How can an antibody grip a surface where opposite charges sit side by side? This site on YigI, a bacterial medium/long-chain acyl-CoA thioesterase, consists largely of loops that mix acidic and basic side chains with small residues and exposed backbone.

Target sequence: MDIVSRVQESFDRQTFLKSMGARLDTVEEGKVSIYLEKNENLTQQTGFLHAGVTTSIADSAAGYAALTMLPEGCEVLSIEFKVNLLRPAASDRFLATGRVIKAGKQVSVVEADVVDLDSGKQVLQFQGTMIAVNP

Starting antibody Fv: VH: QVQLVQSGAEVKKPGASVKVSCKASGYTFTDYVMHWVRQAPGQGLEWMGRIDADDGATKYAPRLQDRVTMTRDTSTSTVYMELSSLRSEDTAVYYCARQSYYDPVPFDVWGQGTTVTVSS VL: DVVMTQSPLSLPVTLGQPASISCKSSQSLQLHNGRNYLNWFQQRPGQSPRRLIYKGSNRDSGVPDRFSGSGSGTDFTLKISRVEAEDVGVYYCMQRDQLPFTFGQGTRLEIK

Backbone model:
Amino acid sequence: MDIVSRVQESFDRQTFLKSMGARLDTVEEGKVSIYLEKNENLTQQTGFLHAGVTTSIADSAAGYAALTMLPEGCEVLSIEFKVNLLRPAASDRFLATGRVIKAGKQVSVVEADVVDLDSGKQVLQFQGTMIAVNP
Amino acid sequence: QVQLVQSGAEVKKPGASVKVSCKASGYTFTDYVMHWVRQAPGQGLEWMGRIDADDGATKYAPRLQDRVTMTRDTSTSTVYMELSSLRSEDTAVYYCARQSYYDPVPFDVWGQGTTVTVSS
Amino acid sequence: DVVMTQSPLSLPVTLGQPASISCKSSQSLQLHNGRNYLNWFQQRPGQSPRRLIYKGSNRDSGVPDRFSGSGSGTDFTLKISRVEAEDVGVYYCMQRDQLPFTFGQGTRLEIK
């Protein structure tokens, strides 16, 4: 199974991302992006996209980037991550892009960003550590 | 009260440059993007470009990108639009109009317009 | 560039009667969530443009309820339920789906 199909099948089973309306965008070795449109069910109390939403698509994009570097049959779990919320997520269209910084046998160091596609501004920076889980 | 006050009318010869200012008041300048839109006599509206008041990042209409430069001065809450190599078809009223970063629906407030006349 | 086409370009209307202005885009302005990246503006004689409608159908603050926007995708309509003398001017649709933002040619509303 190629890496695009592998990631797409895993993404289609993510009920949380599906409930947000998130969509897989691009899949390359070590790099995965996820597209999201803001809707009313995803906002915090002043009308911006909730920070949990941008964090979730960043975490998932980074996790899938790590997954593309691992043997078929492996899964990926996040061990830890930090996010910096750089700007309010005020617009309507967002893209999370996850990238592998270092691909180890068991442990991968990853990063991601979330960009507001209407303004071109980055709203979130993510760095994290992923662990390979064998079935 | 939110206001955008533009500089006065200009008369220029072909080949010259013009620099129009737009001074903002009544709101937090760096929370907004400033757009420029022009209107030739008896014609419709043409978007020229935008500048982010916070970091100075710009986007220009492809048709104008070689001739237009936008800058801002956060200490005076002022945006500038400079159009070079003027031609007679650049005769127009030039408007600034703002867009909130926090509610990114553009053009809620417009300046009064600046008439630029290019004639030989 | 996205081409915006308005019709009619000239719209004479009797006071108190409805008016309807059409705007068509060369490509869909609709997001996956159903919202549309289309705005309507009014320019009264000698004045700067004023935003009336945003995201296809939302009335801006201070805009009378006789103005309404409808449509989706590529076809949009601005309606005035009962035209008043103060409504004289030129009406523009504008897309904001992609840069450069582009406007329709304008519809000049006049009282007969």

All structures and binding outcomes here are computed predictions, with no affinity measurements behind them. Binder residues are marked VH or VL and numbered sequentially along each chain; unmarked residues belong to the target. Each variant is made from, and compared with, the running best, initially the starting Fv.

## Variant 1: VL 32

Problem: Is VL p.His32Tyr predicted to favour or disfavour binding?

Solution: It favours predicted binding and is carried forward. Tyrosine keeps histidine's packing against Arg23 and Glu37 and its backbone hydrogen bond to Glu37. It gives up a side-chain bond to Glu37 but reaches Tyr35, suggesting that broader aromatic contact outweighs that loss.

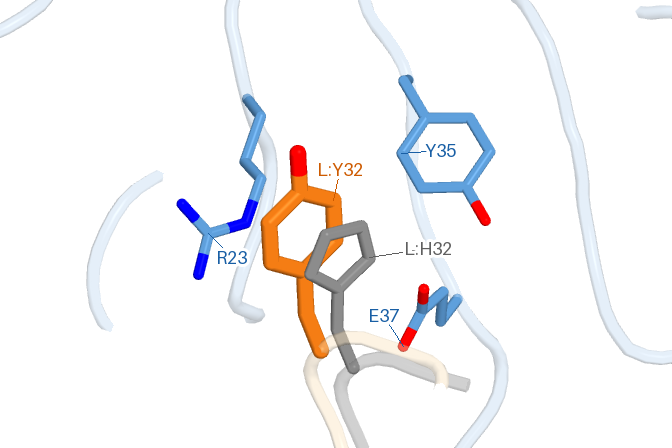
VL p.His32Tyr, with the old side chain gray, the new one orange, and target Arg23, Tyr35 and Glu37 blue. Only one of the repeated predictions is pictured each time, with dashes for its possible hydrogen bonds; the description keeps to bonds found in a majority of the models.

## Variant 2: VH 102

Problem: Does VH p.Tyr102Asn strengthen or weaken the complex?

Solution: It weakens the modelled complex. Tyrosine rests against Phe48 and Pro88, whereas asparagine only grazes Phe48 and Ala90. A short polar amide probably covers this nonpolar patch poorly.

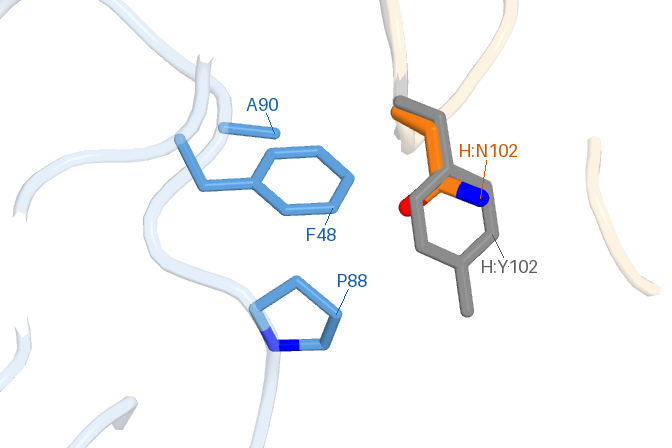
VH p.Tyr102Asn beside target Phe48, Pro88 and Ala90.

## Variant 3: VH 52 and VL 37

Problem: Evaluate VH p.Asp52Val with VL p.Tyr37Asn: better binder, worse binder, or equivalent?

Solution: A far worse predicted binder. Beforehand, VH Asp52 forms a salt bridge with Lys121, while VL Tyr37 packs against and hydrogen-bonds to Asp92, Arg93 and Asp118. The variant cannot be placed reliably on the target. Losing the charge, the ring or both could be responsible.

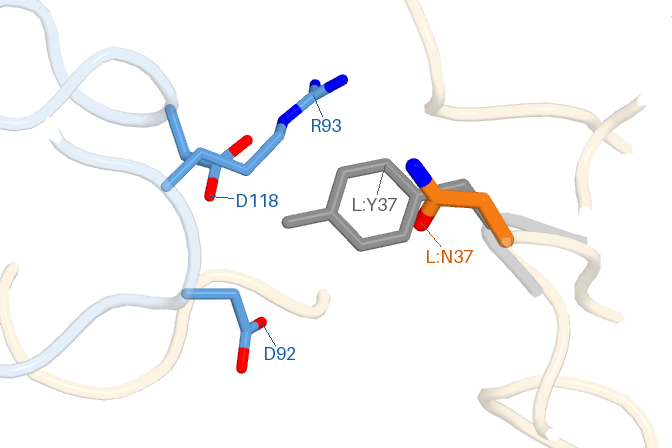
VL p.Tyr37Asn, laid onto the earlier design's pose, with target Asp92, Arg93 and Asp118.

## Variant 4: VH 55 and VL 96

Problem: Does combining VH p.Asp55Asn and VL p.Arg96Lys favour or disfavour binding?

Solution: It strongly disfavours predicted binding. The original residues form salt bridges, VH Asp55 with Lys121 and VL Arg96 with Asp92. Both substitutions look conservative, yet no dependable binding arrangement emerges, and their effects cannot be separated.

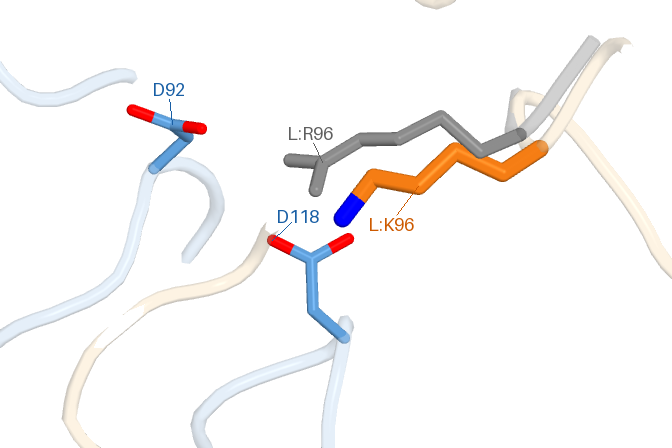
VL p.Arg96Lys with target Asp92 and Asp118.

## Variant 5: VL 33

Problem: Does VL p.Asn33Arg strengthen or weaken the complex?

Solution: It greatly weakens the modelled complex. Asparagine lies against Glu37, bonds to it through its own backbone, and also hydrogen-bonds to the Lys38 backbone. Arginine may be too long for this close fit, although the variant's geometry is too uncertain to tell.

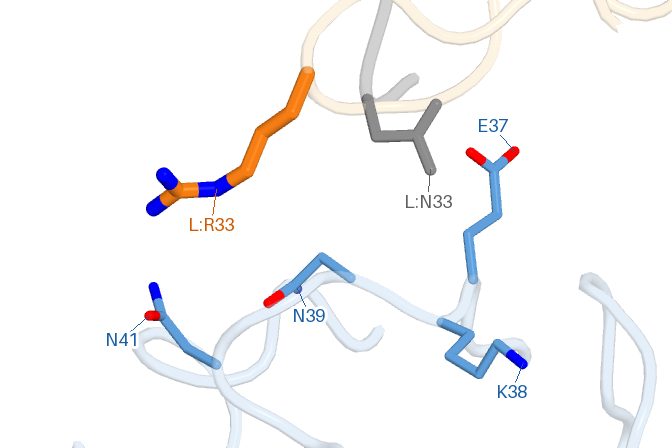
VL p.Asn33Arg with target Glu37, Lys38, Asn39 and Asn41.

## Variant 6: VL 33

Problem: Evaluate VL p.Asn33Ser: better binder, worse binder, or equivalent?

Solution: About equivalent in the prediction, so asparagine stays. Serine preserves the backbone hydrogen bond to Glu37 and exchanges the bond to Lys38 for another to Glu37. A compact polar side chain appears sufficient.

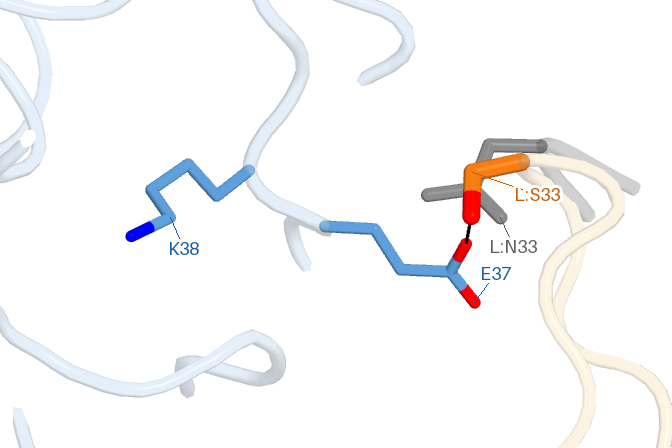
VL p.Asn33Ser beside target Glu37 and Lys38.

## Variant 7: VH 104

Problem: Does VH p.Pro104Ala favour or disfavour binding?

Solution: It is predicted to do neither, and proline stays. Both residues sit against Ser91, so this small contact does not seem to require proline's rigid ring.

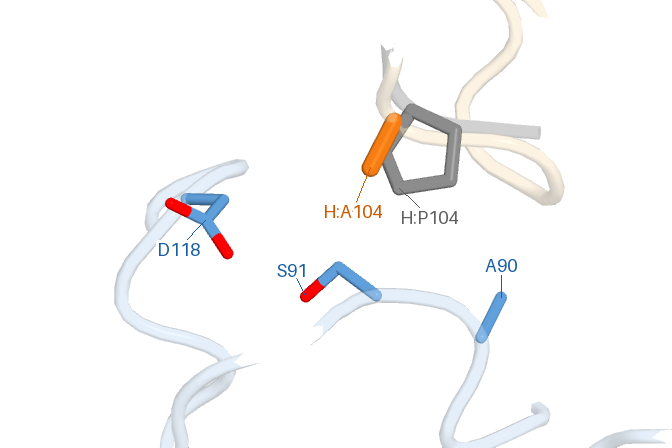
VH p.Pro104Ala with target Ala90, Ser91 and Asp118.

## Variant 8: VL 96

Problem: Does VL p.Arg96Gly strengthen or weaken the complex?

Solution: It sharply weakens the computed complex. Glycine removes the side chain that pairs with Asp92, and the variant has no trustworthy placement. Lost charge and a more flexible loop are both possible causes.

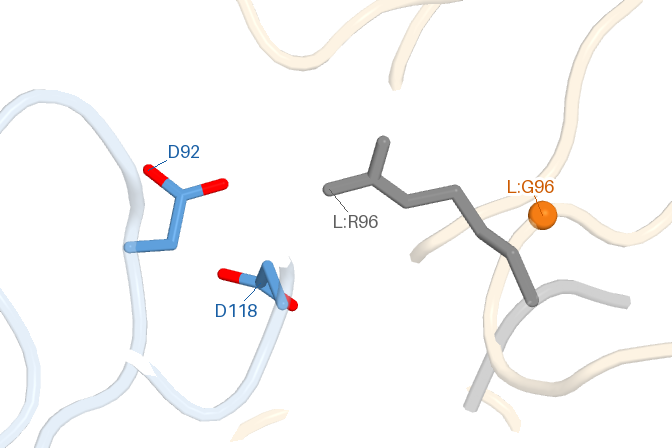
VL p.Arg96Gly with target Asp92 and Asp118.

## Variant 9: VH 33 and VL 96

Problem: Evaluate VH p.Val33Leu with VL p.Arg96Asn: better binder, worse binder, or equivalent?

Solution: A better predicted binder, and both substitutions enter the running best. VH Leu33 reaches Ser119, where valine makes no lasting contact. VL Asn96 only brushes Arg93, giving up arginine's salt bridge to Asp92, and the bridge from VH Asp55 to Lys121 also disappears.

Neither substitution can be credited alone. Still, positive charge at VL 96 is dispensable in this setting, which hints that glycine's problem involves loop shape.

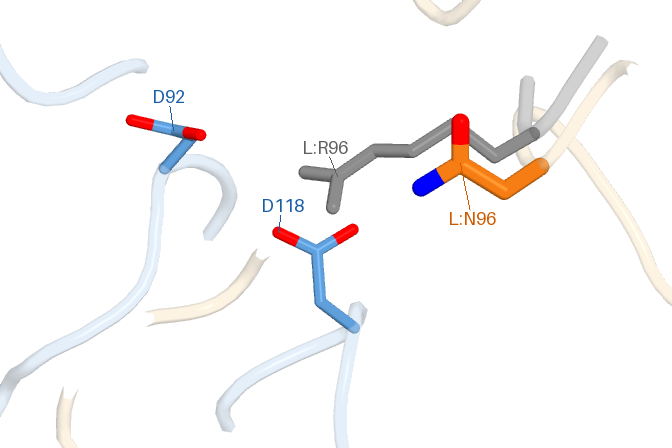
VL p.Arg96Asn with target Asp92 and Asp118.

## Variant 10: VL 37

Problem: Does VL p.Tyr37Arg favour or disfavour binding?

Solution: Predicted binding is about the same, so tyrosine stays. Its packing and hydrogen bonds with Arg93 and Asp118 give way to salt bridges with Asp92 and Asp118. However, the new positive charge lies near Arg93 and, among other shifts, VL Lys55 loses its bridge to Asp92. Gains and costs plausibly cancel.

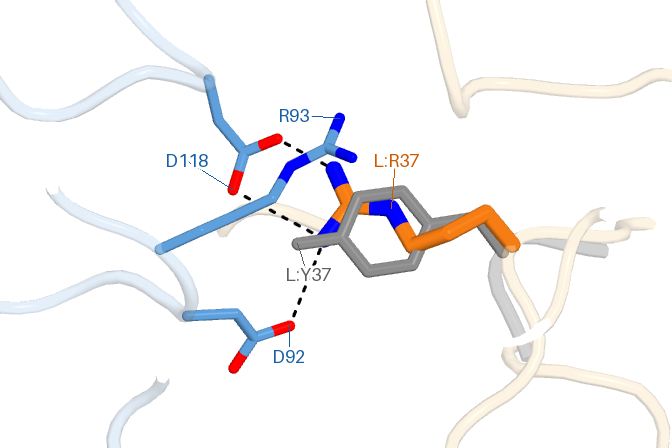
VL p.Tyr37Arg beside target Asp92, Arg93 and Asp118.

## Variant 11: VH 54 and VH 55

Problem: Do VH p.Asp54Thr and VH p.Asp55Glu together strengthen or weaken the complex?

Solution: They weaken the modelled complex. Salt bridges to Arg87 and Lys121 pass from VH 54 to the previously unengaged VH 55, leaving threonine without a stable partner. Meanwhile, VH Tyr101 loses contact with Arg87, Pro88 and Ser119. The acid's position may therefore matter, though neither substitution is tested alone.

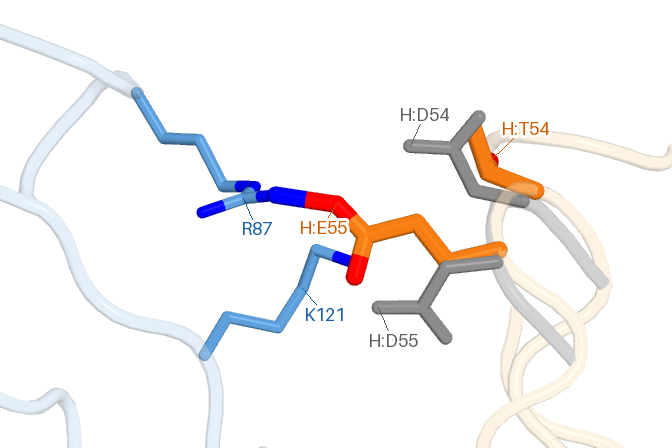
VH p.Asp54Thr and VH p.Asp55Glu with target Arg87 and Lys121.

## Variant 12: VH 54

Problem: Evaluate VH p.Asp54Trp: better binder, worse binder, or equivalent?

Solution: A much worse predicted binder. Aspartate pairs with both Arg87 and Lys121, which neutral tryptophan cannot do through salt bridges. Its bulk may add to the cost, but there is no reliable bound structure to inspect.

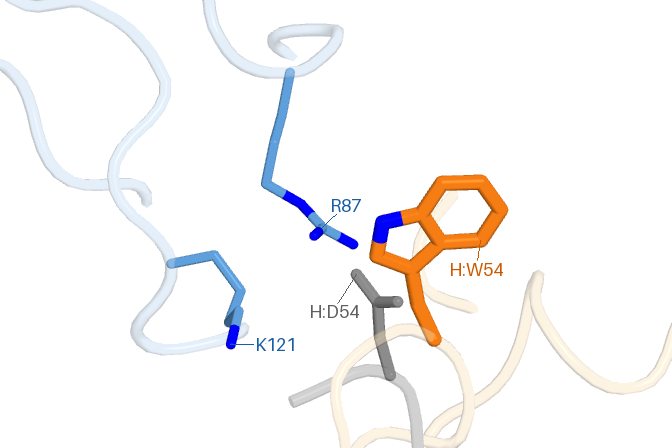
VH p.Asp54Trp with target Arg87 and Lys121.

## Variant 13: VH 104

Problem: Does VH p.Pro104Trp favour or disfavour binding?

Solution: It heavily disfavours computed binding. Tryptophan retains contact with Ser91 and extends to Asp118 and Ser119. Although some contacts appear elsewhere, VH Arg50 loses its hydrogen bonds to the backbone of Asp118 and Ser119, and VH Leu33 leaves Ser119. Since alanine is tolerated, the large ring probably crowds out its neighbours.

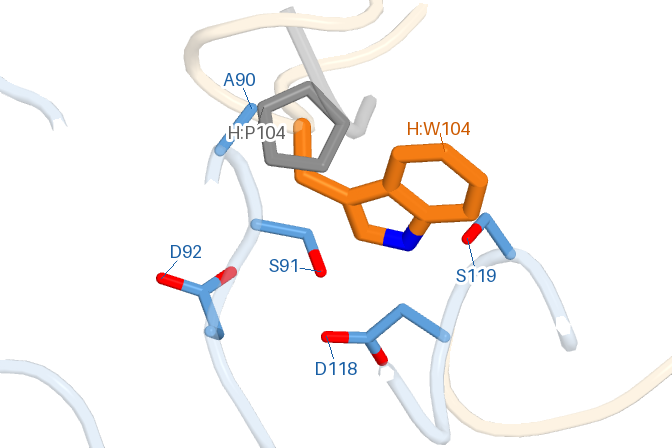
VH p.Pro104Trp with target Ser91, Asp118 and Ser119.

## Variant 14: VH 52

Problem: Does VH p.Asp52Gln strengthen or weaken the complex?

Solution: It is predicted to weaken it. Glutamine replaces the Lys121 salt bridge with hydrogen bonds to Lys121 and the Ser119 backbone. VH Leu33 and VH Tyr101 also lose contacts. Even with VH Asp55 bridging to Lys121 again, a neutral amide seems an inadequate replacement for this acid.

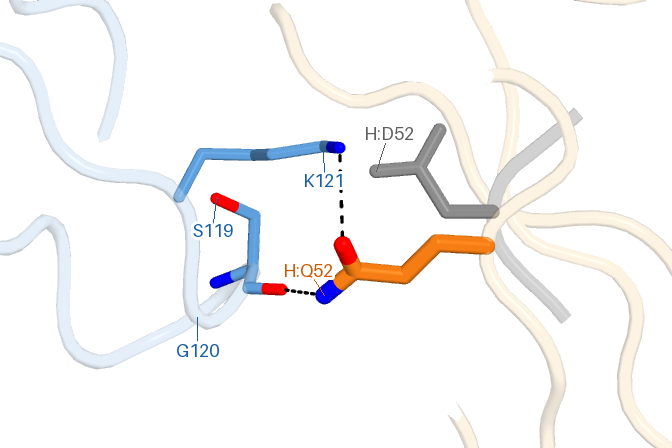
VH p.Asp52Gln beside target Ser119, Gly120 and Lys121.

## Variant 15: VH 50

Problem: Evaluate VH p.Arg50Thr: better binder, worse binder, or equivalent?

Solution: A worse binder in the prediction. Arginine hydrogen-bonds to the backbone of Asp118 and Ser119, which threonine is apparently too short to reach. VH Leu33 also loses Ser119, and VH Tyr101 its bond to Pro88, suggesting that arginine helps seat nearby loops.

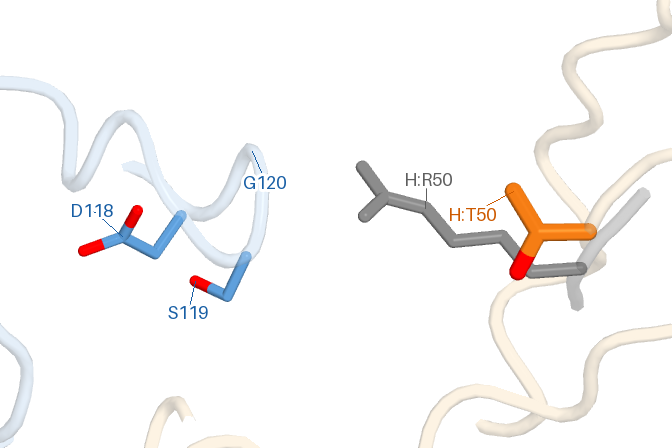
VH p.Arg50Thr with target Asp118, Ser119 and Gly120.

## Variant 16: VL 35 and VL 37

Problem: Does combining VL p.Arg35Leu and VL p.Tyr37Phe favour or disfavour binding?

Solution: It does neither in the model, and the running best is unchanged. Leucine gives up a salt bridge to Asp92. Phenylalanine loses tyrosine's hydrogen bonds but still lies against Arg93 and Asp118, and adds Asp92. The ring may matter more than its hydroxyl, although paired substitutions can mask each other.

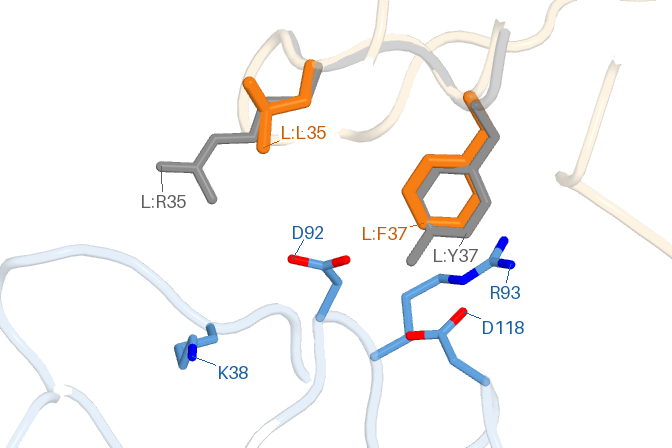
VL p.Arg35Leu and VL p.Tyr37Phe with target Lys38, Asp92, Arg93 and Asp118.

## Variant 17: VH 101

Problem: Does VH p.Tyr101Val strengthen or weaken the complex?

Solution: It strengthens the modelled complex and is kept. Valine still packs against Ser119 and Lys121, but lacks tyrosine's contact with Arg87 and hydrogen bond to the Pro88 backbone. Around it, VH Asp55 regains Lys121, VH Pro104 meets Asp118, VH Tyr102 trades Phe48 for Ala90, and VH Arg50 loses its bond to Ser119. The smaller side chain may let the loops settle better, but these mixed changes do not clearly explain the gain.

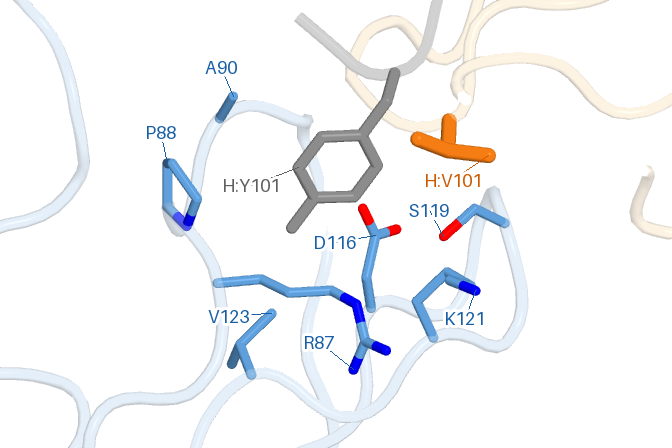
VH p.Tyr101Val with target Arg87, Pro88, Ser119 and Lys121.

## What the target wants

The overall best carries VH p.Val33Leu, VH p.Tyr101Val, VL p.His32Tyr and VL p.Arg96Asn. It is predicted to bind far better than the starting Fv, with moderate confidence in the modelled interface.

Its sequence: VH: QVQLVQSGAEVKKPGASVKVSCKASGYTFTDYLMHWVRQAPGQGLEWMGRIDADDGATKYAPRLQDRVTMTRDTSTSTVYMELSSLRSEDTAVYYCARQSVYDPVPFDVWGQGTTVTVSS VL: DVVMTQSPLSLPVTLGQPASISCKSSQSLQLYNGRNYLNWFQQRPGQSPRRLIYKGSNRDSGVPDRFSGSGSGTDFTLKISRVEAEDVGVYYCMQNDQLPFTFGQGTRLEIK

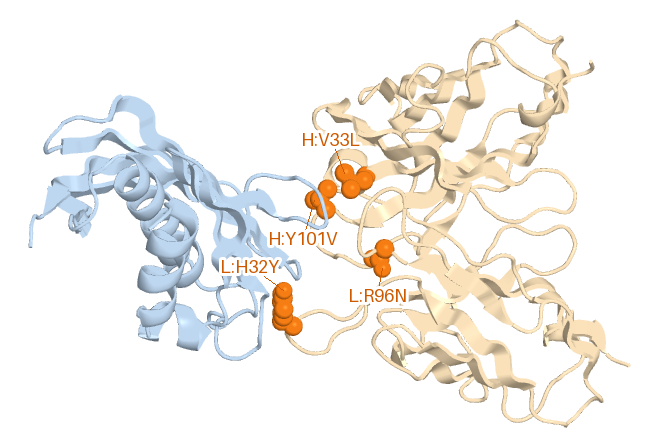
The whole final complex, with the target pale blue, the binder pale orange, and side chains that differ from the start as orange spheres.

On VH, the predictions favour an acidic cluster facing Lys121, formed by VH Asp52, VH Asp54 and, less consistently, VH Asp55. They also favour a long hydrogen-bond donor at VH 50 to reach the Asp118 backbone, and an aromatic ring at VH 102 against Pro88. Compact nonpolar side chains suit VH 101 and VH 104. VH Leu33 adds contact with Ser119, though its benefit is seen only together with VL Asn96.

On VL, they favour tyrosine at VL 32 across Arg23, Tyr35 and Glu37, followed by a small polar residue at VL 33. VL Leu31 and VL Asp97 engage Arg93, and VL Lys55 pairs with Asp92, but alternatives there are untested. VL 37 accepts a ring or an arginine spanning Asp92 and Asp118.

The predictions argue against tryptophan at VH 54 or VH 104, arginine at VL 33, glycine at VL 96, neutralising VH 52, and shortening VH 50 or VH 102. Across this site, they favour side chains whose size and charge fit the local surface over those that merely touch more of it.